Engineer: The target is an EthD family reductase from Sphingomonas: MITVTITYPNVEGATFDWGYYQRVHLPMVGQKLSPFGLTMASVFRGVDTAGGGKPQFIAMCLLTFADEQSGRNAMESEGAGELGKDVAKFTNIQPVVQFNKPID

The starting nanobody, numbered sequentially along its chain, is: DVQLVESGGGVVQPGGSLRLSCVASGYSVSYFIMGWYRQAPGKEREKVAHIGLSGSTYYADSAKGRFTISRDESKNTVYLQMNSLRPEDTAAYYCRARPIFSGVEYWGQGTLVTVSS

Predicted starting complex, target first:
Amino acid sequence: MITVTITYPNVEGATFDWGYYQRVHLPMVGQKLSPFGLTMASVFRGVDTAGGGKPQFIAMCLLTFADEQSGRNAMESEGAGELGKDVAKFTNIQPVVQFNKPID
Amino acid sequence: DVQLVESGGGVVQPGGSLRLSCVASGYSVSYFIMGWYRQAPGKEREKVAHIGLSGSTYYADSAKGRFTISRDESKNTVYLQMNSLRPEDTAAYYCRARPIFSGVEYWGQGTLVTVSS
Repeated sequence: MITVTITYPNVEGATFDWGYYQRVHLPMVGQKLSPFGLTMASVFRGVDTAGGGKPQFIAMCLLTFADEQSGRNAMESEGAGELGKDVAKFTNIQPVVQFNKPID
Repeated sequence: DVQLVESGGGVVQPGGSLRLSCVASGYSVSYFIMGWYRQAPGKEREKVAHIGLSGSTYYADSAKGRFTISRDESKNTVYLQMNSLRPEDTAAYYCRARPIFSGVEYWGQGTLVTVSS
């Protein structure tokens, strides 16, 4: 199992169109990546820090795949390229993409 | 800024072999999905092969069994070994680099391969 995190840092001047993200981008994520064994997707809106300050991330998307190779294939696919291209439609933030494994 | 420079093209007889090289500058080739494309006169550019960040490879049907894509990170270079060349392989060959999860892509200037009897 592998979880891919796509995070949107709350940089100065950040804009984020939640409407487009939810209605257009996220369905496209499912469409393009489900053929690669996507088993779970969780998406979070940043609220604040523990100290009450601005969130460090505007949004976080967690995509879990059945195994490491499936997650890597998904993210290297032409469909993932189309998803990356679509980011400019809803945000000026450069997303950070990271591969993560369970610690056990 | 990424720059890609192809080399290794030339004139070869049918059945011959060539090795194309694509040297990258600005960033490591391991940060990109690296690919080879070709365009024959009067035709659209088509994918020949690619190598992903993890080293996984893809080949178009026309290239399977004859061509091998590989990567040498120490030289920041991607290769296309082309064996059993046919006249139909005559084209300009282009190197492409694309970051994961991105609409950005970089192209080289191309290197000409001519297969003629």

All structures and effects here are computed, not determined by experiment.

What does Arg96→Asn/Phe101→Met do in the binder's CDR3?

Analyst: That variant is predicted to bind far worse, so the starting sequence remains the working design. Arg96 forms a salt bridge with the target's Glu78, and Phe101 rests against a hydrophobic patch including Ile6, Met75, Leu83, Val87 and Val97. The variant gives up both the charge and the ring and has no reliable binding pose. Either loss could be responsible.

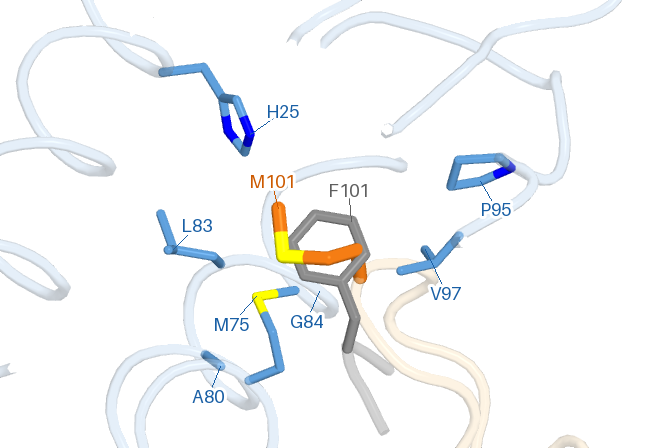
Phe101→Met near the target's Met75, Leu83 and Val97, with the old side chain gray, the new one orange and target residues blue. Throughout, dashed lines are the polar contacts of just the one model drawn; the discussion ignores those that don't recur across predictions.

Engineer: How about Leu53→Phe in CDR2 with Gly103→Asp in CDR3?

Analyst: It is a much poorer predicted binder. Leu53 lies against the target's Glu76 and hydrogen-bonds to it through the backbone, while Gly103 grazes the helix carrying Gly81, Gly84 and Lys85. Added bulk or charge may fit badly there, but the model cannot place this variant with confidence.

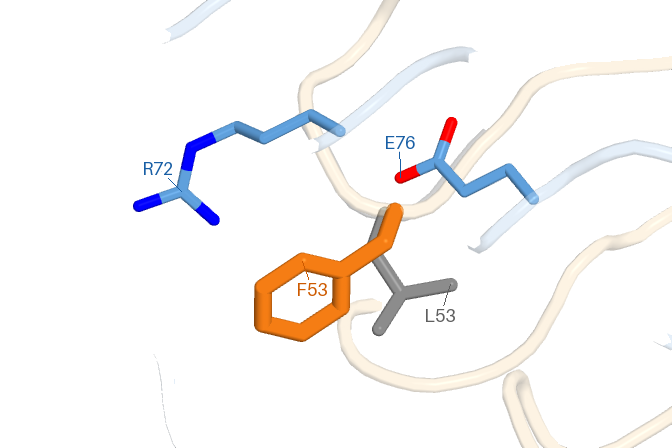
Leu53→Phe laid onto the earlier design's pose, beside the target's Arg72 and Glu76.

Engineer: And Leu53→Arg/Phe101→Tyr?

Analyst: This comes out ahead in the prediction and becomes the working design. Arg53 keeps the backbone bond to Glu76, though not leucine's packing. Tyr101 retains most of the hydrophobic contacts and adds a hydrogen bond to the target's His25. Elsewhere, the binder's Tyr37 gains a hydrogen bond to Glu78 and its Ser56 loses one to Gln69. Tyrosine plausibly suits a greasy patch with a polar neighbor, but the credit belongs to the pair.

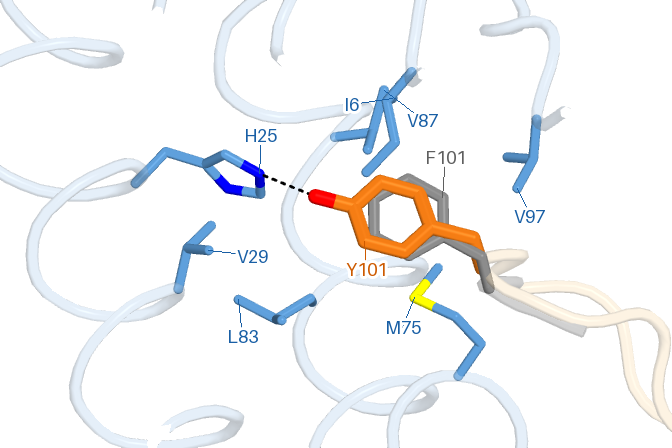
Phe101→Tyr with the target's His25, Ile6, Met75, Leu83, Val87 and Val97.

Engineer: What happens with Ser54→Arg in CDR2?

Analyst: Predicted binding is about the same, and Ser54 stays. Both side chains lean on the target's Arg72. Arginine adds a salt bridge to the target's Glu68 but also brings positive charge close to Arg72, so attraction and repulsion may cancel.

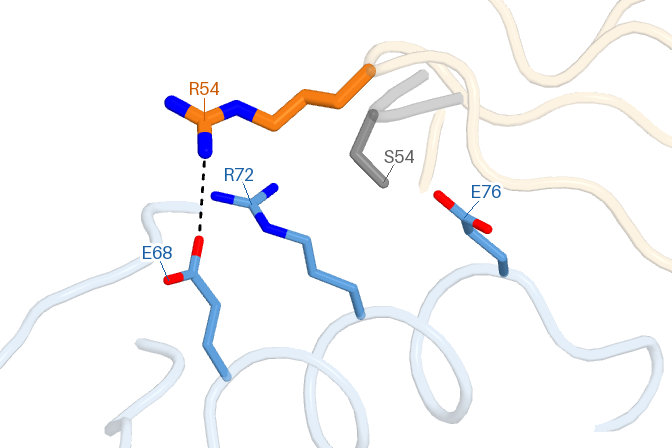
Ser54→Arg near the target's Glu68, Arg72 and Glu76.

Engineer: Suppose Ser54→Arg comes with Ile100→Thr in CDR3.

Analyst: That is expected to be a weaker binder and is dropped. Arg54 behaves as before. Ile100 touches the target's Met75, Val97 and Phe99, whereas the smaller threonine reaches only Met75. Since Ser54→Arg alone is neutral, the lost hydrophobic contact is the likely cost here, despite new contacts from the binder's Arg98 to Met75 and Gly81.

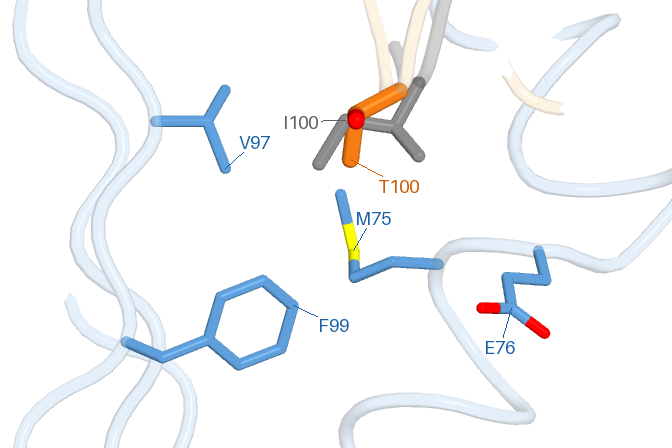
Ile100→Thr with the target's Met75, Val97 and Phe99.

Engineer: What about Gly103→Ala by itself?

Analyst: By the model it is less likely to bind, so glycine stays. Where Gly103 only brushes the target's Gly84 and Lys85, alanine makes a backbone-to-backbone hydrogen bond with Gly84. That looks helpful, and the contacts don't explain the decline.

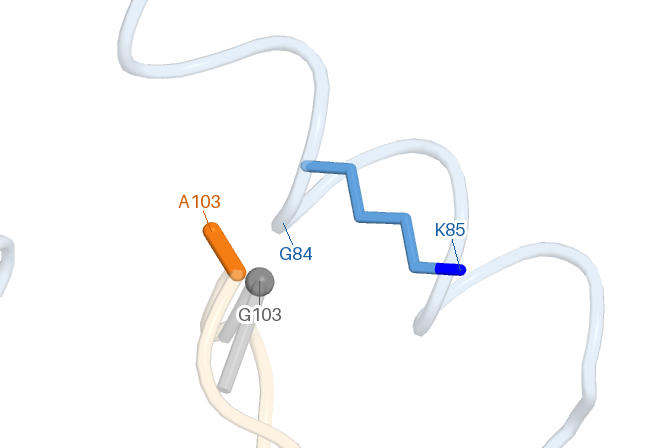
Gly103→Ala beside the target's Gly84 and Lys85.

Engineer: How does Pro99→Arg in CDR3 fare?

Analyst: It is a far better predicted binder and takes over as the working design. Pro99 has no lasting contact with the target, and arginine only skims Gln94 in a target loop. However, the binder's Tyr101 now presses against His25, and its Tyr37 against Glu78. The benefit may be indirect: removing proline's backbone constraint could let CDR3 settle more snugly.

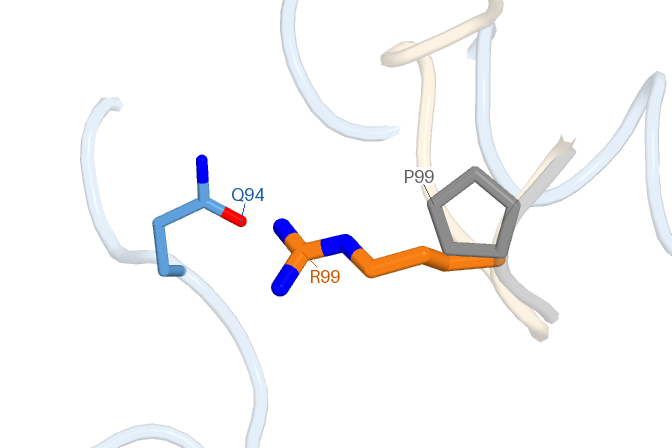
Pro99→Arg near the target's Gln94.

Engineer: What does Gly52→Ser/Tyr101→Phe give?

Analyst: The variant falls far behind in the prediction, with no dependable pose. Gly52, in CDR2, just touches the target's Glu76 and may have little room for a side chain. Phenylalanine lacks the hydroxyl that bonds Tyr101 to His25. The two effects can't be separated.

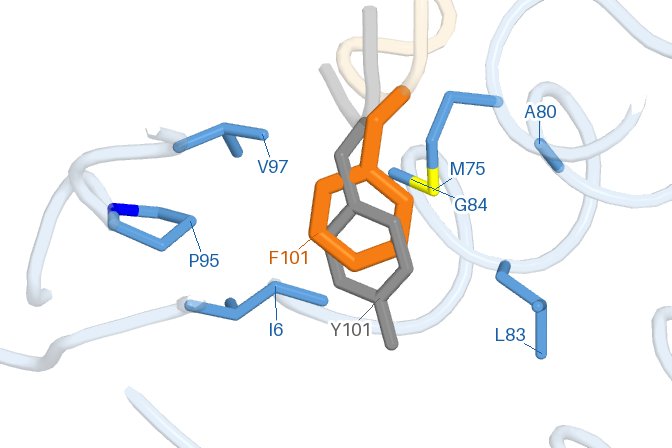
Tyr101→Phe with the target's Ile6, Met75, Leu83 and Val97.

Engineer: And Gly52→Arg with Arg98→Lys in CDR3?

Analyst: It is predicted to bind much worse. Arg98 both hydrogen-bonds to the backbone of the target's Glu76 and pairs with Glu78. Lysine keeps the charge but lacks arginine's broad, branched set of hydrogen-bond donors, and a large residue at 52 could crowd the interface. With no trustworthy pose, both explanations are tentative.

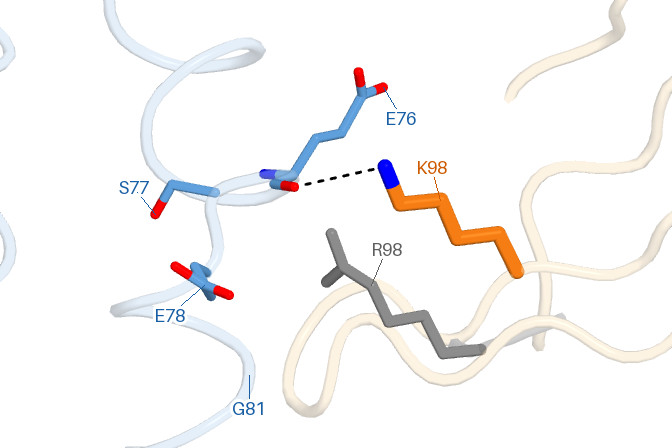
Arg98→Lys near the target's Glu76, Ser77 and Glu78.

Engineer: What about Ile100→Leu/Tyr101→Phe?

Analyst: This is expected to be a much weaker binder. Leu100 keeps isoleucine's contacts with the target's Met75 and Phe99 and adds Glu76. Phe101 still covers the hydrophobic patch and picks up Pro95, but loses both the packing and the hydrogen bond with His25. That is the clearest loss, which suggests the hydroxyl matters, although leucine may contribute.

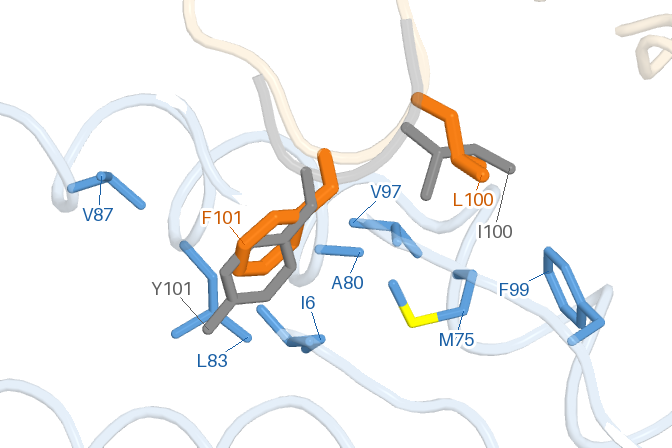
Ile100→Leu/Tyr101→Phe with the target's Ile6, Met75, Leu83, Val97 and Phe99.

Engineer: How does Tyr101→Leu/Glu105→His, both in CDR3, compare?

Analyst: It is far less likely to bind, by the model, and its placement is uncertain. Leucine is hydrophobic but shorter than tyrosine and cannot bond to His25 through its side chain. Histidine removes the negative charge with which Glu105 forms a salt bridge to the target's Lys85. Both could hurt.

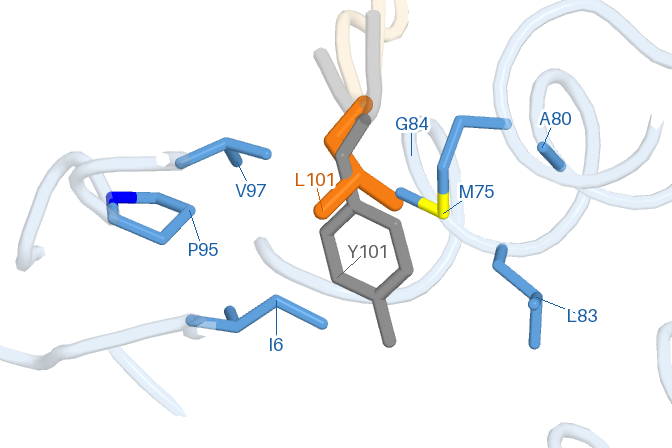
Tyr101→Leu with the target's Ile6, Met75, Leu83 and Val97.

Engineer: What does Tyr101→Asn do alone?

Analyst: It makes a far poorer predicted binder, with no convincing pose. Asparagine can hydrogen-bond, but it is probably too short and polar to cover Ile6, Met75, Leu83, Val87 and Val97 while reaching His25. As a single substitution, it shows how heavily the prediction depends on this position.

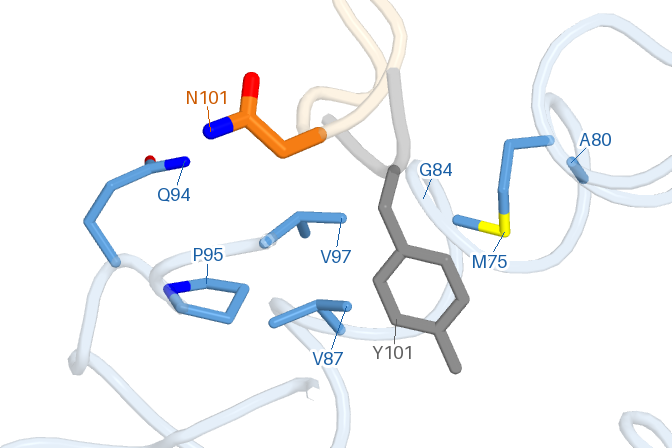
Tyr101→Asn near the target's Met75, Val87 and Val97.

Engineer: And Gly52→Arg/Glu105→Ile?

Analyst: The model expects much weaker binding and finds no settled arrangement. Isoleucine cannot keep the salt bridge to the target's Lys85, and arginine adds bulk where glycine sits next to Glu76. Every variant with a side chain at 52 does badly, but each carries a second substitution, so the case for glycine is circumstantial.

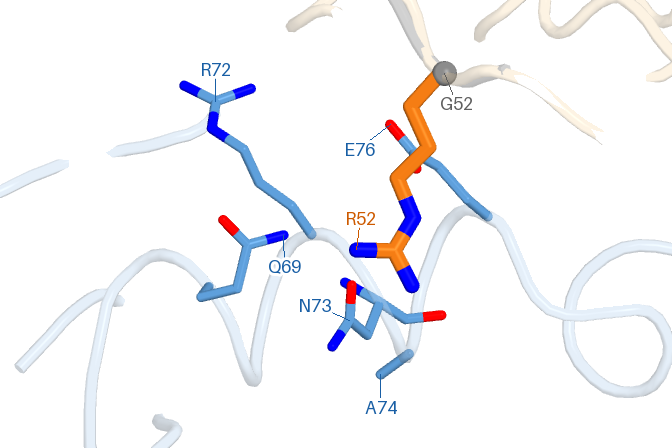
Gly52→Arg laid onto the earlier design's pose, near the target's Gln69, Arg72 and Glu76.

Engineer: What is the effect of Arg96→Tyr?

Analyst: It comes out far behind in the prediction. Arg96 pairs with the target's Glu78, though it also lies near the like-charged Lys85. Tyrosine makes no persistent contact. The binder's Tyr37 also lets go of Glu78, and its His50 of Glu76, while Arg53 regains a backbone bond to Glu76. I infer that the salt bridge helps hold the surrounding contacts together and outweighs any repulsion from Lys85.

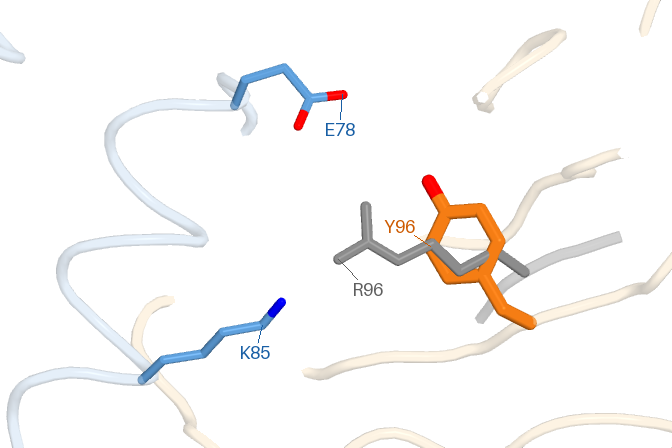
Arg96→Tyr with the target's Glu78 and Lys85.

Engineer: How about Arg98→Ile/Gly103→Tyr?

Analyst: That variant is predicted to bind far worse and can't be positioned reliably. Isoleucine can make neither of Arg98's polar links to Glu76 and Glu78. In the working design, Gly103 now shares a backbone hydrogen bond with the target's Gly84, and a tyrosine ring may not fit so close to that helix.

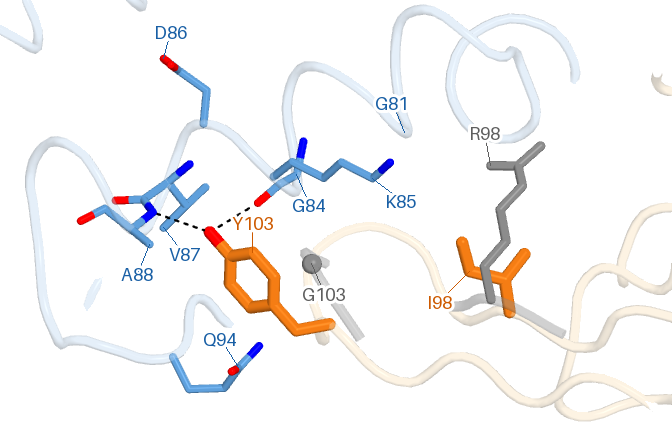
Arg98→Ile/Gly103→Tyr near the target's Gly81, Gly84, Lys85 and Val87.

Engineer: What happens with Arg99→Ala/Tyr101→Val?

Analyst: The result is a much poorer predicted binder. Ala99 loses only a glancing contact with the target's Gln94, but Val101 keeps just Val97 out of all tyrosine's partners. The loop's other contacts shift: Arg98 moves its hydrogen bond from the backbone of Glu76 to that of Met75, and Ser102 gains a backbone bond with Lys85. The uncovered hydrophobic patch seems the larger problem, though Ala99 isn't tested alone.

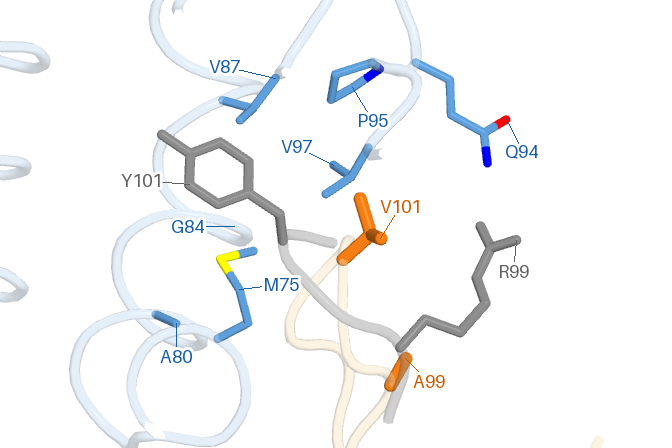
Arg99→Ala/Tyr101→Val with the target's Gln94, Met75, Val87 and Val97.

Engineer: And Ile100→Thr/Gly103→Ala?

Analyst: This is expected to be a stronger binder, and it becomes the working design. Thr100 gives up isoleucine's contact with the target's Phe99, but touches Met75 and Val97 and hydrogen-bonds to the Met75 backbone. Ala103 trades the backbone bond with Gly84 for packing against Lys85.

Both substitutions appear in earlier variants that fall behind, where they make different contacts and the binder still has Pro99. Arg99 may let the loop present them differently, or they may depend on each other.

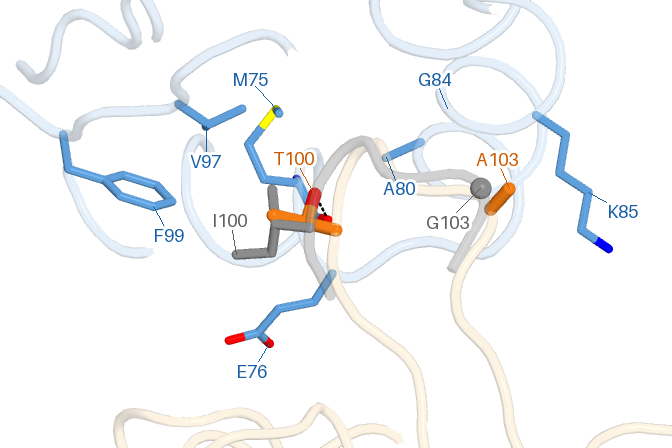
Ile100→Thr/Gly103→Ala with the target's Met75, Gly84, Lys85 and Val97.

Engineer: What does Tyr101→Arg do?

Analyst: By the model, it is much less likely to bind, and no credible pose emerges, so Tyr101 stays. Arginine is long and can donate hydrogen bonds, but it would replace an aromatic ring with a charge among the target's Met75, Leu83, Val87 and Val97, which is probably costly.

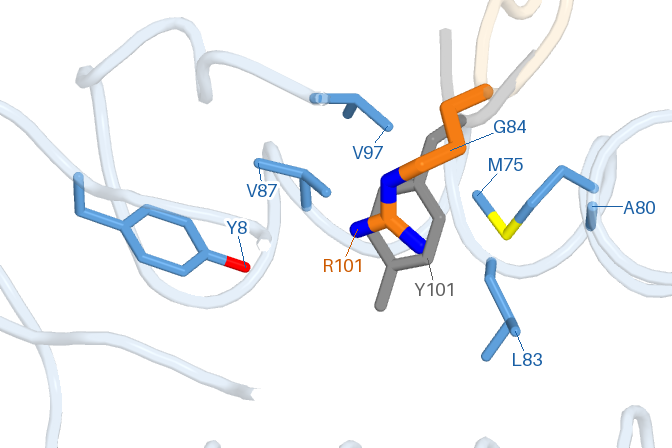
Tyr101→Arg near the target's Met75, Leu83, Val87 and Val97.

Engineer: Which design is best overall?

Analyst: The one carrying Leu53→Arg/Pro99→Arg/Ile100→Thr/Phe101→Tyr/Gly103→Ala. It is predicted to bind far better than the starting nanobody, and the model is confident of its interface.

Its sequence is: DVQLVESGGGVVQPGGSLRLSCVASGYSVSYFIMGWYRQAPGKEREKVAHIGRSGSTYYADSAKGRFTISRDESKNTVYLQMNSLRPEDTAAYYCRARRTYSAVEYWGQGTLVTVSS

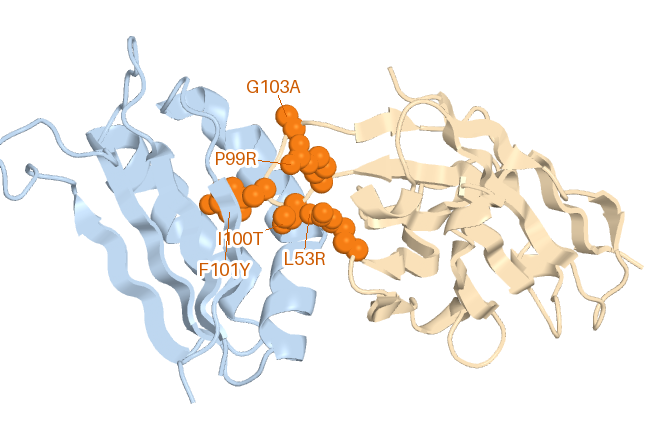
The whole final complex, with the target pale blue, the binder pale orange and the side chains that differ from the start as orange spheres.

Engineer: So what does this target want from a binder?

Analyst: The predictions favor tyrosine at binder position 101, with its ring on the target's Ile6, Met75, Leu83, Val87 and Val97 and its hydroxyl bonded to His25. They also favor positive charge around the target's Glu78, supplied by Arg96, Arg98 and framework Lys47, with Tyr37 adding a hydrogen bond. The binder's Ile33, His50 and Ser56 meet Glu76, and its Glu105 pairs with Lys85.

Within CDR3, arginine is preferred to proline at 99, perhaps for the sake of loop shape. With it in place, the model favors threonine at 100, bonding to the Met75 backbone, together with alanine at 103 against Lys85.

The predictions argue against small or charged replacements at 101 and against losing Arg96. On weaker evidence from paired substitutions, they also discourage phenylalanine at 101, replacing Arg98 or Glu105, any side chain at 52, and a large or acidic one at 103. A new salt bridge beside a like charge, as at 54, brings no predicted gain.